# A minibinder against an anti-sigma factor antagonist from Kitasatospora

The binder covered a surface formed by two helical stretches and their neighbouring loops on an anti-sigma factor antagonist from Kitasatospora. Leucines, a valine and a phenylalanine made the middle hydrophobic, while serines, an asparagine, a histidine and aspartates lined its borders. All structures and changes in binding described here were computed, and none was measured.

The target, possibly one domain of the full protein: MIDDEAFTVTVYDSDAGPVLACAGDLDLDTAPQLAAALEHALAARPAVLHIDLNDVDFISSSGLNVLLHARMDSEGAGCALWLTRPSQAATHLLEITGAGKVFTVTAELPAVR

The starting binder, a three-helix design of 69 residues: SIERYVEFARDPENLEFVRRYARELRREVERYAARYRASGSARARERYEKARERYERLRRAIEIVEAEQ

Structure prediction before any mutation:
């Protein structure tokens, strides 16, 4: 049975666009929650969309899959996708895959509106 | 679809990322396979099969792009 407190997505507005704040474990079982939030956010065709990874305690390759799909979908929607404040776990996976050449990664989160 | 992955991977920097990502996904497939062998549970089998499908699709996309090179 999957542990419910393993992953959450909180959506809010910022002065630089919407933010999807992720917390917990991002894996095969929890990735659909983020995928659904991304689909909804991208349907509005924002100029910029932030995925905040500061509180992601664990990320598996399945978690990276949803980010890759978001990267491809954002390009089609004309949306700049930013990965912000990656936790140590997220940073590790991004480094070993060389994701910094594919994703825009920043240390800063825009102000809450 | 596999076509989105192929188009993405035609950019050389994206291809390098996809190759490294495929290696990490293969390791995940191996971990799920080991868990399935240990438990035999339907849930472990499902996780293994889903991870393997993701890996195989990505691997095929890499093969297609490399054949074009």
């Amino acid at each position: 049975m999957i542990d419910d407190e393993a992953f959450t997505v909180t959506v809010y507005d910022s002065d630089a666009g919407p933010v999807l704040a992720c917390a917990g474990d991002l894996d095969l079982d929890t990735a659909p929650q983020l995928a659904a939030a991304l689909e909804h956010a991208l349907a509005a065709r924002p100029a910029v969309l932030h995925i905040d990874l500061n509180d992601v305690d664990f990320i598996s390759s399945s978690g990276l899959n949803v980010l890759l799909h978001a990267r491809m979908d954002s390009e089609g929607a004309g949306c700049a996708l930013w990965l912000t404040r990656p936790s140590q776990a997220a940073t590790h996976l991004l480094e070993i895959t060389g994701a910094g050449k594919v994703f825009t990664v920043t240390a800063e989160l825009p102000a809450v509106r | 679809s596999i076509e989105r992955y192929v188009e993405f991977a035609r950019d050389p920097e994206n291809l390098e990322f996809v190759r490294r990502y495929a290696r990490e996904l293969r390791r995940e497939v191996e971990r799920y396979a080991a868990r399935y062998r240990a438990s035999g549970s339907a849930r472990a089998r499902e996780r293994y099969e889903k991870a393997r499908e993701r890996y195989e699709r990505l691997r095929r996309a890499i093969e297609i792009v490399e054949a074009e090179q």

Helix 1 of the binder lay against the target's His69 and Met72, helix 2 ran from the hydrophobic patch to target Ser61, and helix 3 reached target Leu28 and Asp29. Each design was made from, and compared with, the incumbent, meaning the best design up to that point. All substitutions were in the binder.

## Helix 2 opposite the target's serines

Tyr21Met left predicted affinity about where it was. In helix 2, the tyrosine had hydrogen-bonded to the backbone of target Ser61 and Asn65 and packed against both, as well as Leu64 and Leu68. Methionine, which has no hydroxyl, kept only the packing on Leu64 and Asn65. Bonds gained elsewhere, from binder Arg4 to target His69 and binder Glu28 to target Ser61, may have offset the loss. The starting design remained the incumbent.

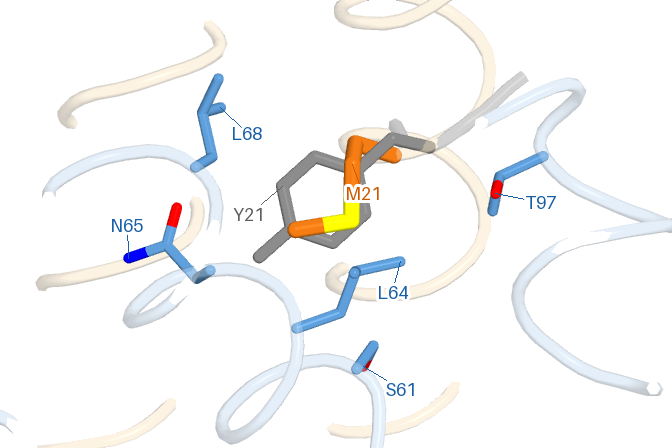
Tyr21Met beside target Ser61, Leu64, Asn65 and Leu68, with the old side chain gray, the new one orange and the target's residues blue. In every panel, a dashed line is a polar contact in that particular model; some don't hold up in repeat predictions, and the text doesn't count them.

With Leu25Ala, one turn further along, predicted affinity rose. Leucine had packed on target Ser61, which alanine scarcely reached. Binder Glu28 and Arg54 gained hydrogen bonds to target Ser61 and Ser62 respectively, although binder Arg43 lost its salt bridge to target Asp29. Removing bulk plausibly let polar neighbours settle closer to the serines. This design became the incumbent.

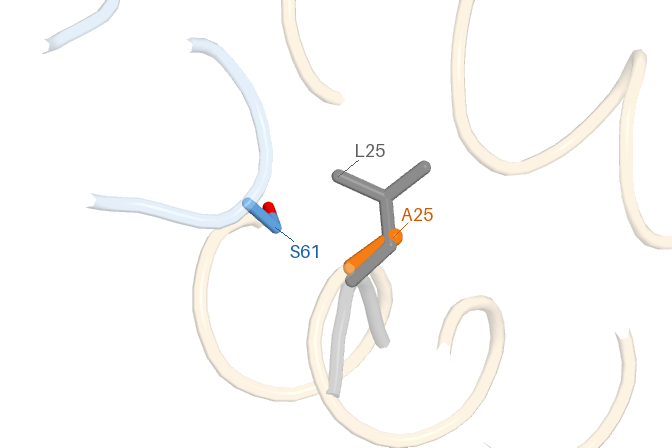
Leu25Ala opposite target Ser61.

Predicted affinity fell sharply with Glu28Gln, which was dropped. The helix 2 glutamate had hydrogen-bonded to target Ser60, Ser61 and Ser62, including the backbone of the latter two. With glutamine, the complex could not be modelled reliably. These serines sit at the start of a helix, where exposed backbone NH groups favor a negative charge, so a neutral amide was probably a poor replacement despite its similar size.

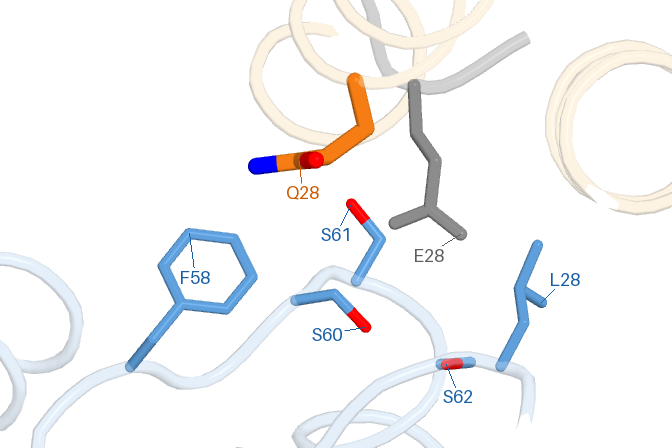
Glu28Gln by target Ser60, Ser61 and Ser62.

## The hydrophobic patch and its borders

Asn14Met and Glu24Arg, made together in helix 2, brought a large fall in predicted affinity. Methionine packed on target Val102, which asparagine had only grazed. Arginine exchanged glutamate's contact with target Ile96 for packing on Leu93 and a hydrogen bond to the Ile59 backbone. Meanwhile binder Phe17 lost target Phe103, and binder Glu28 lost its bonds to target Ser62. The new contacts may have displaced more valuable ones, but neither substitution could be blamed individually. Both were discarded.

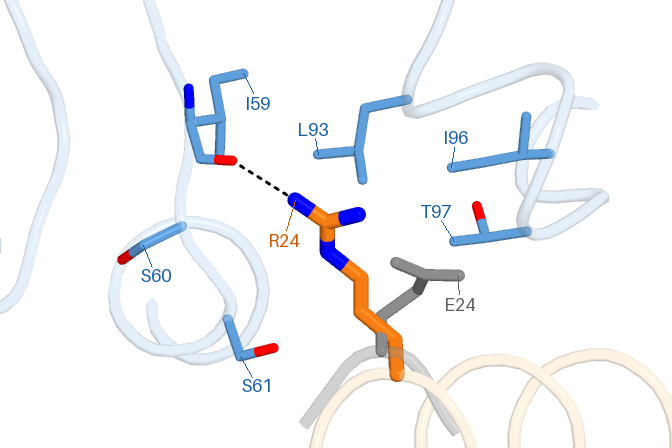
Glu24Arg among target Ile59, Leu93 and Ile96.

Tyr5His, in helix 1, lowered predicted affinity steeply and was not kept. Tyrosine had hydrogen-bonded to target Asn65 and His69 while packing against Leu68, His69 and Met72. Histidine retained just the packing on His69. Its smaller ring apparently lacked the reach to serve both the polar and the hydrophobic partners.

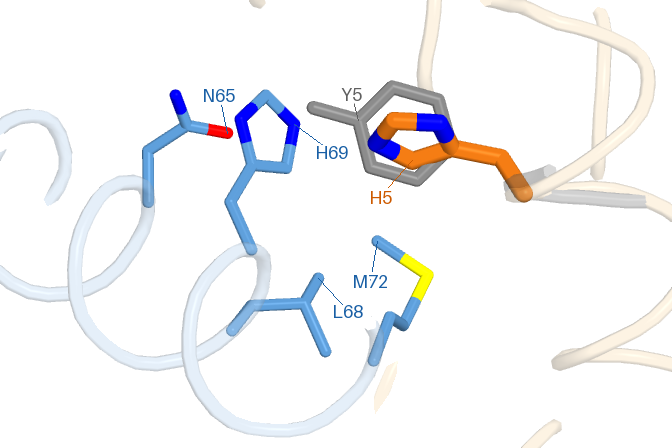
Tyr5His next to target Asn65, Leu68, His69 and Met72.

Phe17Arg sent predicted affinity far down and was rejected. From helix 2, the phenylalanine had nestled among target Leu64, Leu68, Thr97, Ala99, Val102 and Phe103. The arginine design had no dependable binding arrangement. The likely reason was that this largely nonpolar pocket offered nothing to compensate for burying a charge.

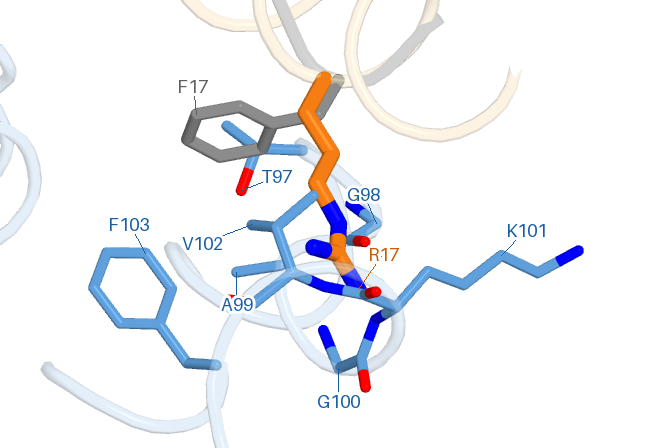
Phe17Arg, overlaid on the earlier design's pose, near target Thr97, Ala99, Val102 and Phe103.

## Around target Ser61 and Asn65

Predicted affinity fell with Ala25Gly, so alanine stayed. Both residues made only glancing contact with target Ser61, and the contacts did not explain the difference. Glycine's flexibility may have destabilized helix 2, which would make alanine a useful compromise: smaller than leucine, yet favorable to a helix.

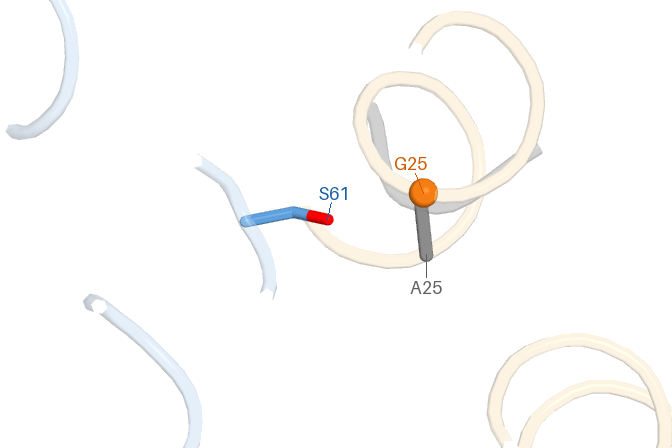
Ala25Gly facing target Ser61.

Arg54Leu, in helix 3, raised predicted affinity. Arginine had hydrogen-bonded to target Ser62 and packed on Ser62 and Asn65, whereas leucine packed on Ser61 and Asn65. Elsewhere, binder Arg20 gained a bond to the target's Ile96 backbone, and binder Tyr32 lost contact with target Leu28. A compact nonpolar side chain may have fitted here at less cost than a long, charged one that had to shed water. The design took over as incumbent.

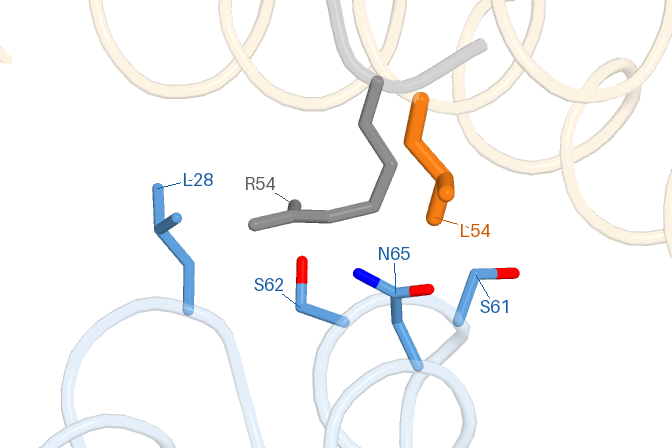
Arg54Leu near target Ser61, Ser62 and Asn65.

## Helix 1 along target Leu68 and His69

Phe8Leu produced a large drop in predicted affinity and was set aside. The aromatic ring had spanned target Leu68, Arg71, Met72 and Val102, but leucine reached only Met72. Binder Tyr5 also lost its bond to target His69, and binder Phe17 its contact with target Leu64. Hydrophobicity alone seemed insufficient without the breadth of the ring.

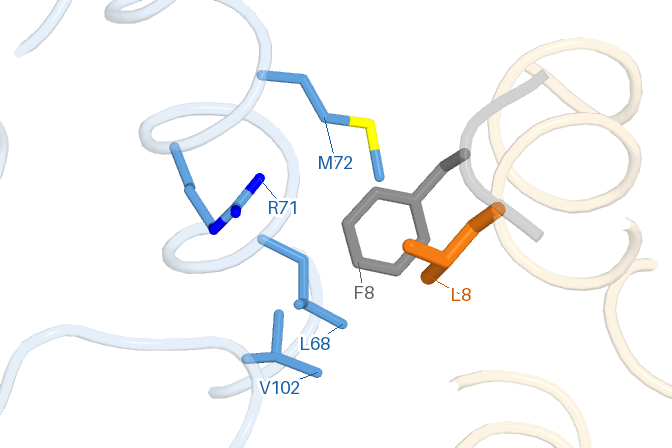
Phe8Leu against target Leu68, Arg71, Met72 and Val102.

With Tyr5Arg, predicted affinity fell, and tyrosine was retained. Arginine preserved the hydrogen bonds to target Asn65 and His69 but not the packing on Leu68 and His69. Taken with the histidine result, this suggested that the position needed both polar reach and a broad packing face.

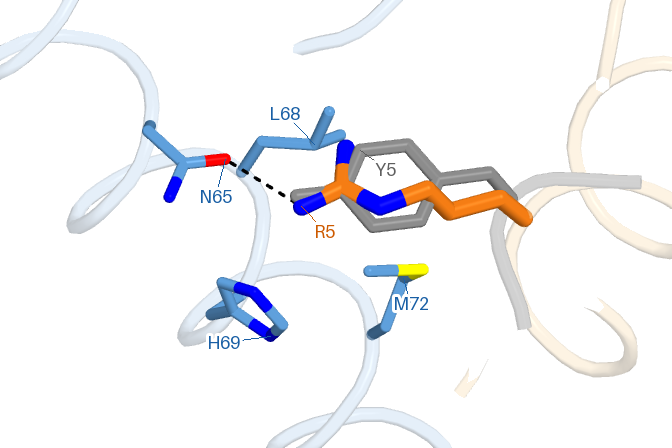
Tyr5Arg alongside target Asn65, Leu68 and His69.

## The rim at target Ile96 and Thr97

Glu24Leu made no clear difference to predicted affinity, and the incumbent stood. Glutamate had rested on target Ile96, while leucine merely brushed Ser61, Leu93, Ile96 and Thr97. Binder Arg20 lost its bond to the Ile96 backbone, and binder Arg4 gained one to target His69. The added hydrophobicity seemed to find no snug seat.

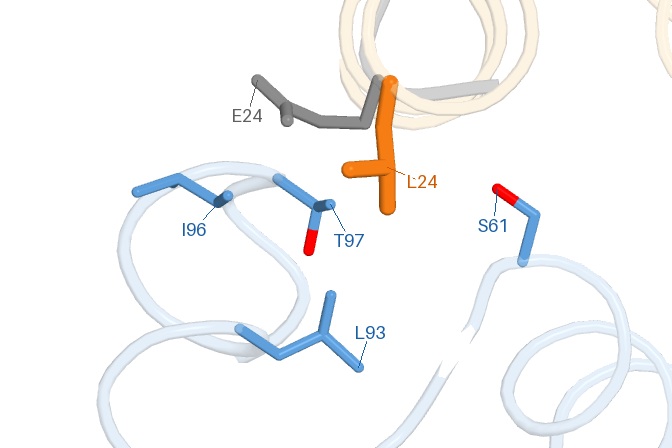
Glu24Leu near target Ser61, Leu93, Ile96 and Thr97.

Predicted affinity held roughly steady with Arg20Asn, which was not carried forward. The helix 2 arginine had hydrogen-bonded to the backbone of target Glu95 and Ile96 and packed on Thr97. Asparagine kept that packing and bonded to the Thr97 backbone instead. A positive charge thus appeared dispensable when another side chain could engage the target's main chain.

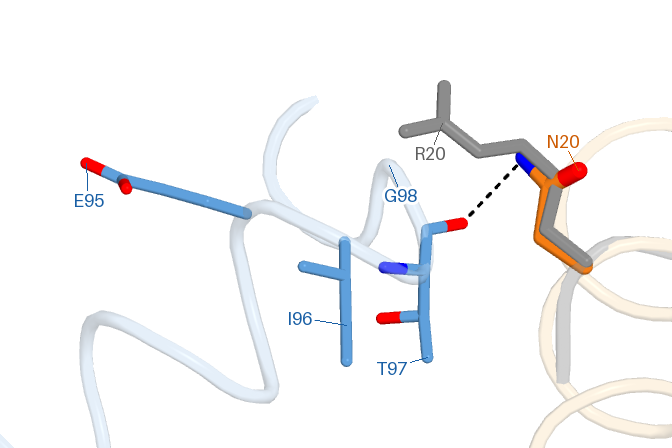
Arg20Asn by target Glu95, Ile96 and Thr97.

Arg20Tyr cut predicted affinity severely and was discarded. Tyrosine still packed on target Thr97, but arginine's bonds to the Glu95 and Ile96 backbone went unreplaced. Its rigid ring probably could not aim a donor at the exposed carbonyls as arginine and asparagine could.

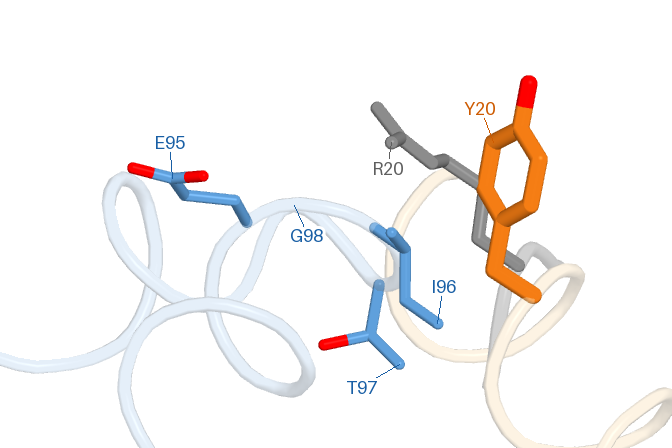
Arg20Tyr beside target Glu95, Ile96 and Thr97.

## From target Val102 across to Ser61

A steep fall in predicted affinity followed Phe8Asn, and phenylalanine stayed. Without the ring that had covered target Leu68, Arg71, Met72 and Val102, no trustworthy model of the complex emerged. As with leucine, too little nonpolar surface was the likely problem, here compounded by a polar amide.

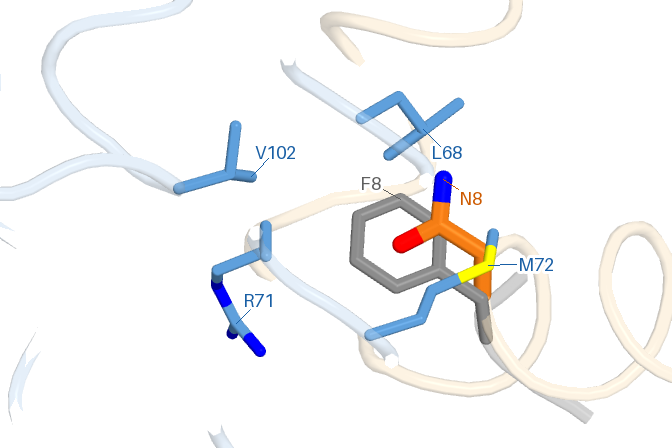
Phe8Asn, superposed on the earlier design's pose, with target Leu68, Arg71, Met72 and Val102.

Glu13Asn left predicted affinity essentially unchanged and was not adopted. At the start of helix 2, both side chains only skimmed target Lys101 and Val102. The glutamate had formed no salt bridge with the lysine, which may explain why its charge was not missed.

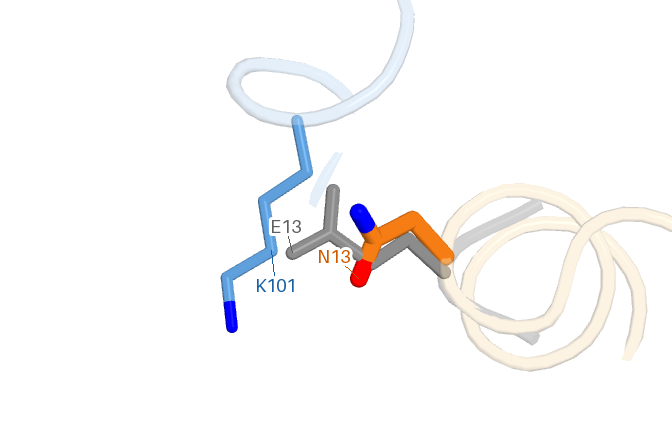
Glu13Asn near target Lys101.

When Tyr21Met and Glu28Asp were combined, predicted affinity rose, and both were kept. Methionine gave up tyrosine's bonds to the backbone of target Ser61 and Asn65 and its packing on Ser61, and lay against Leu64, Asn65 and Leu68. Aspartate preserved the negative charge and glutamate's bond to the Ser61 backbone, and added a bond to that serine's side chain. Binder Glu24 and Tyr32 gained packing on target Leu93 and Leu28 respectively. The smaller pair may have seated helix 2 better. Tyr21Met alone had been neutral, but in a different background, so the gain could not be assigned to either substitution.

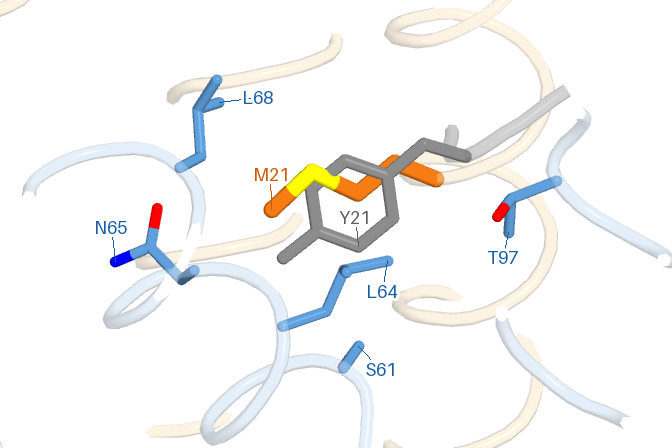
Tyr21Met among target Ser61, Leu64, Asn65 and Leu68.

## The resulting complex

The best design overall carried Tyr21Met, Leu25Ala, Glu28Asp and Arg54Leu. Its interface was modelled with confidence, and its predicted affinity was far above that of the starting binder.

Its sequence: SIERYVEFARDPENLEFVRRMAREARRDVERYAARYRASGSARARERYEKARELYERLRRAIEIVEAEQ

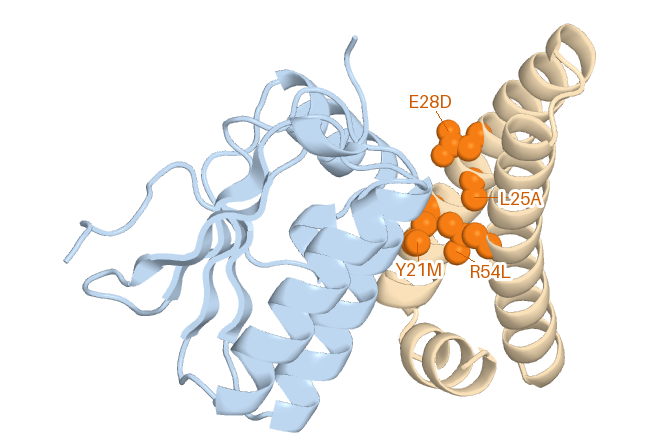
The whole final complex, with the target pale blue, the binder pale orange and the side chains that differ from the start as orange spheres.

## What this target wants from a binder

The predictions favored an aromatic core: binder Phe17 in the pocket lined by target Leu64, Leu68, Val102 and Phe103, and binder Phe8 across target Leu68, Met72 and Val102. Beside them, binder Tyr5 combined packing with hydrogen bonds to target Asn65 and His69. Every smaller or charged replacement tried at these positions lowered predicted affinity.

Near target Ser61, they favored an acid at binder position 28, alanine at 25 and leucine at 54, with methionine at 21 alongside Asp28. On the rim, binder position 20 suited a polar side chain able to bond to the target's backbone, while 13 tolerated asparagine and 24 tolerated leucine. Beyond disturbing the aromatic core, the predictions argued against a neutral amide at 28, leucine or glycine at 25, tyrosine at 20, and the pairing of Met14 with Arg24.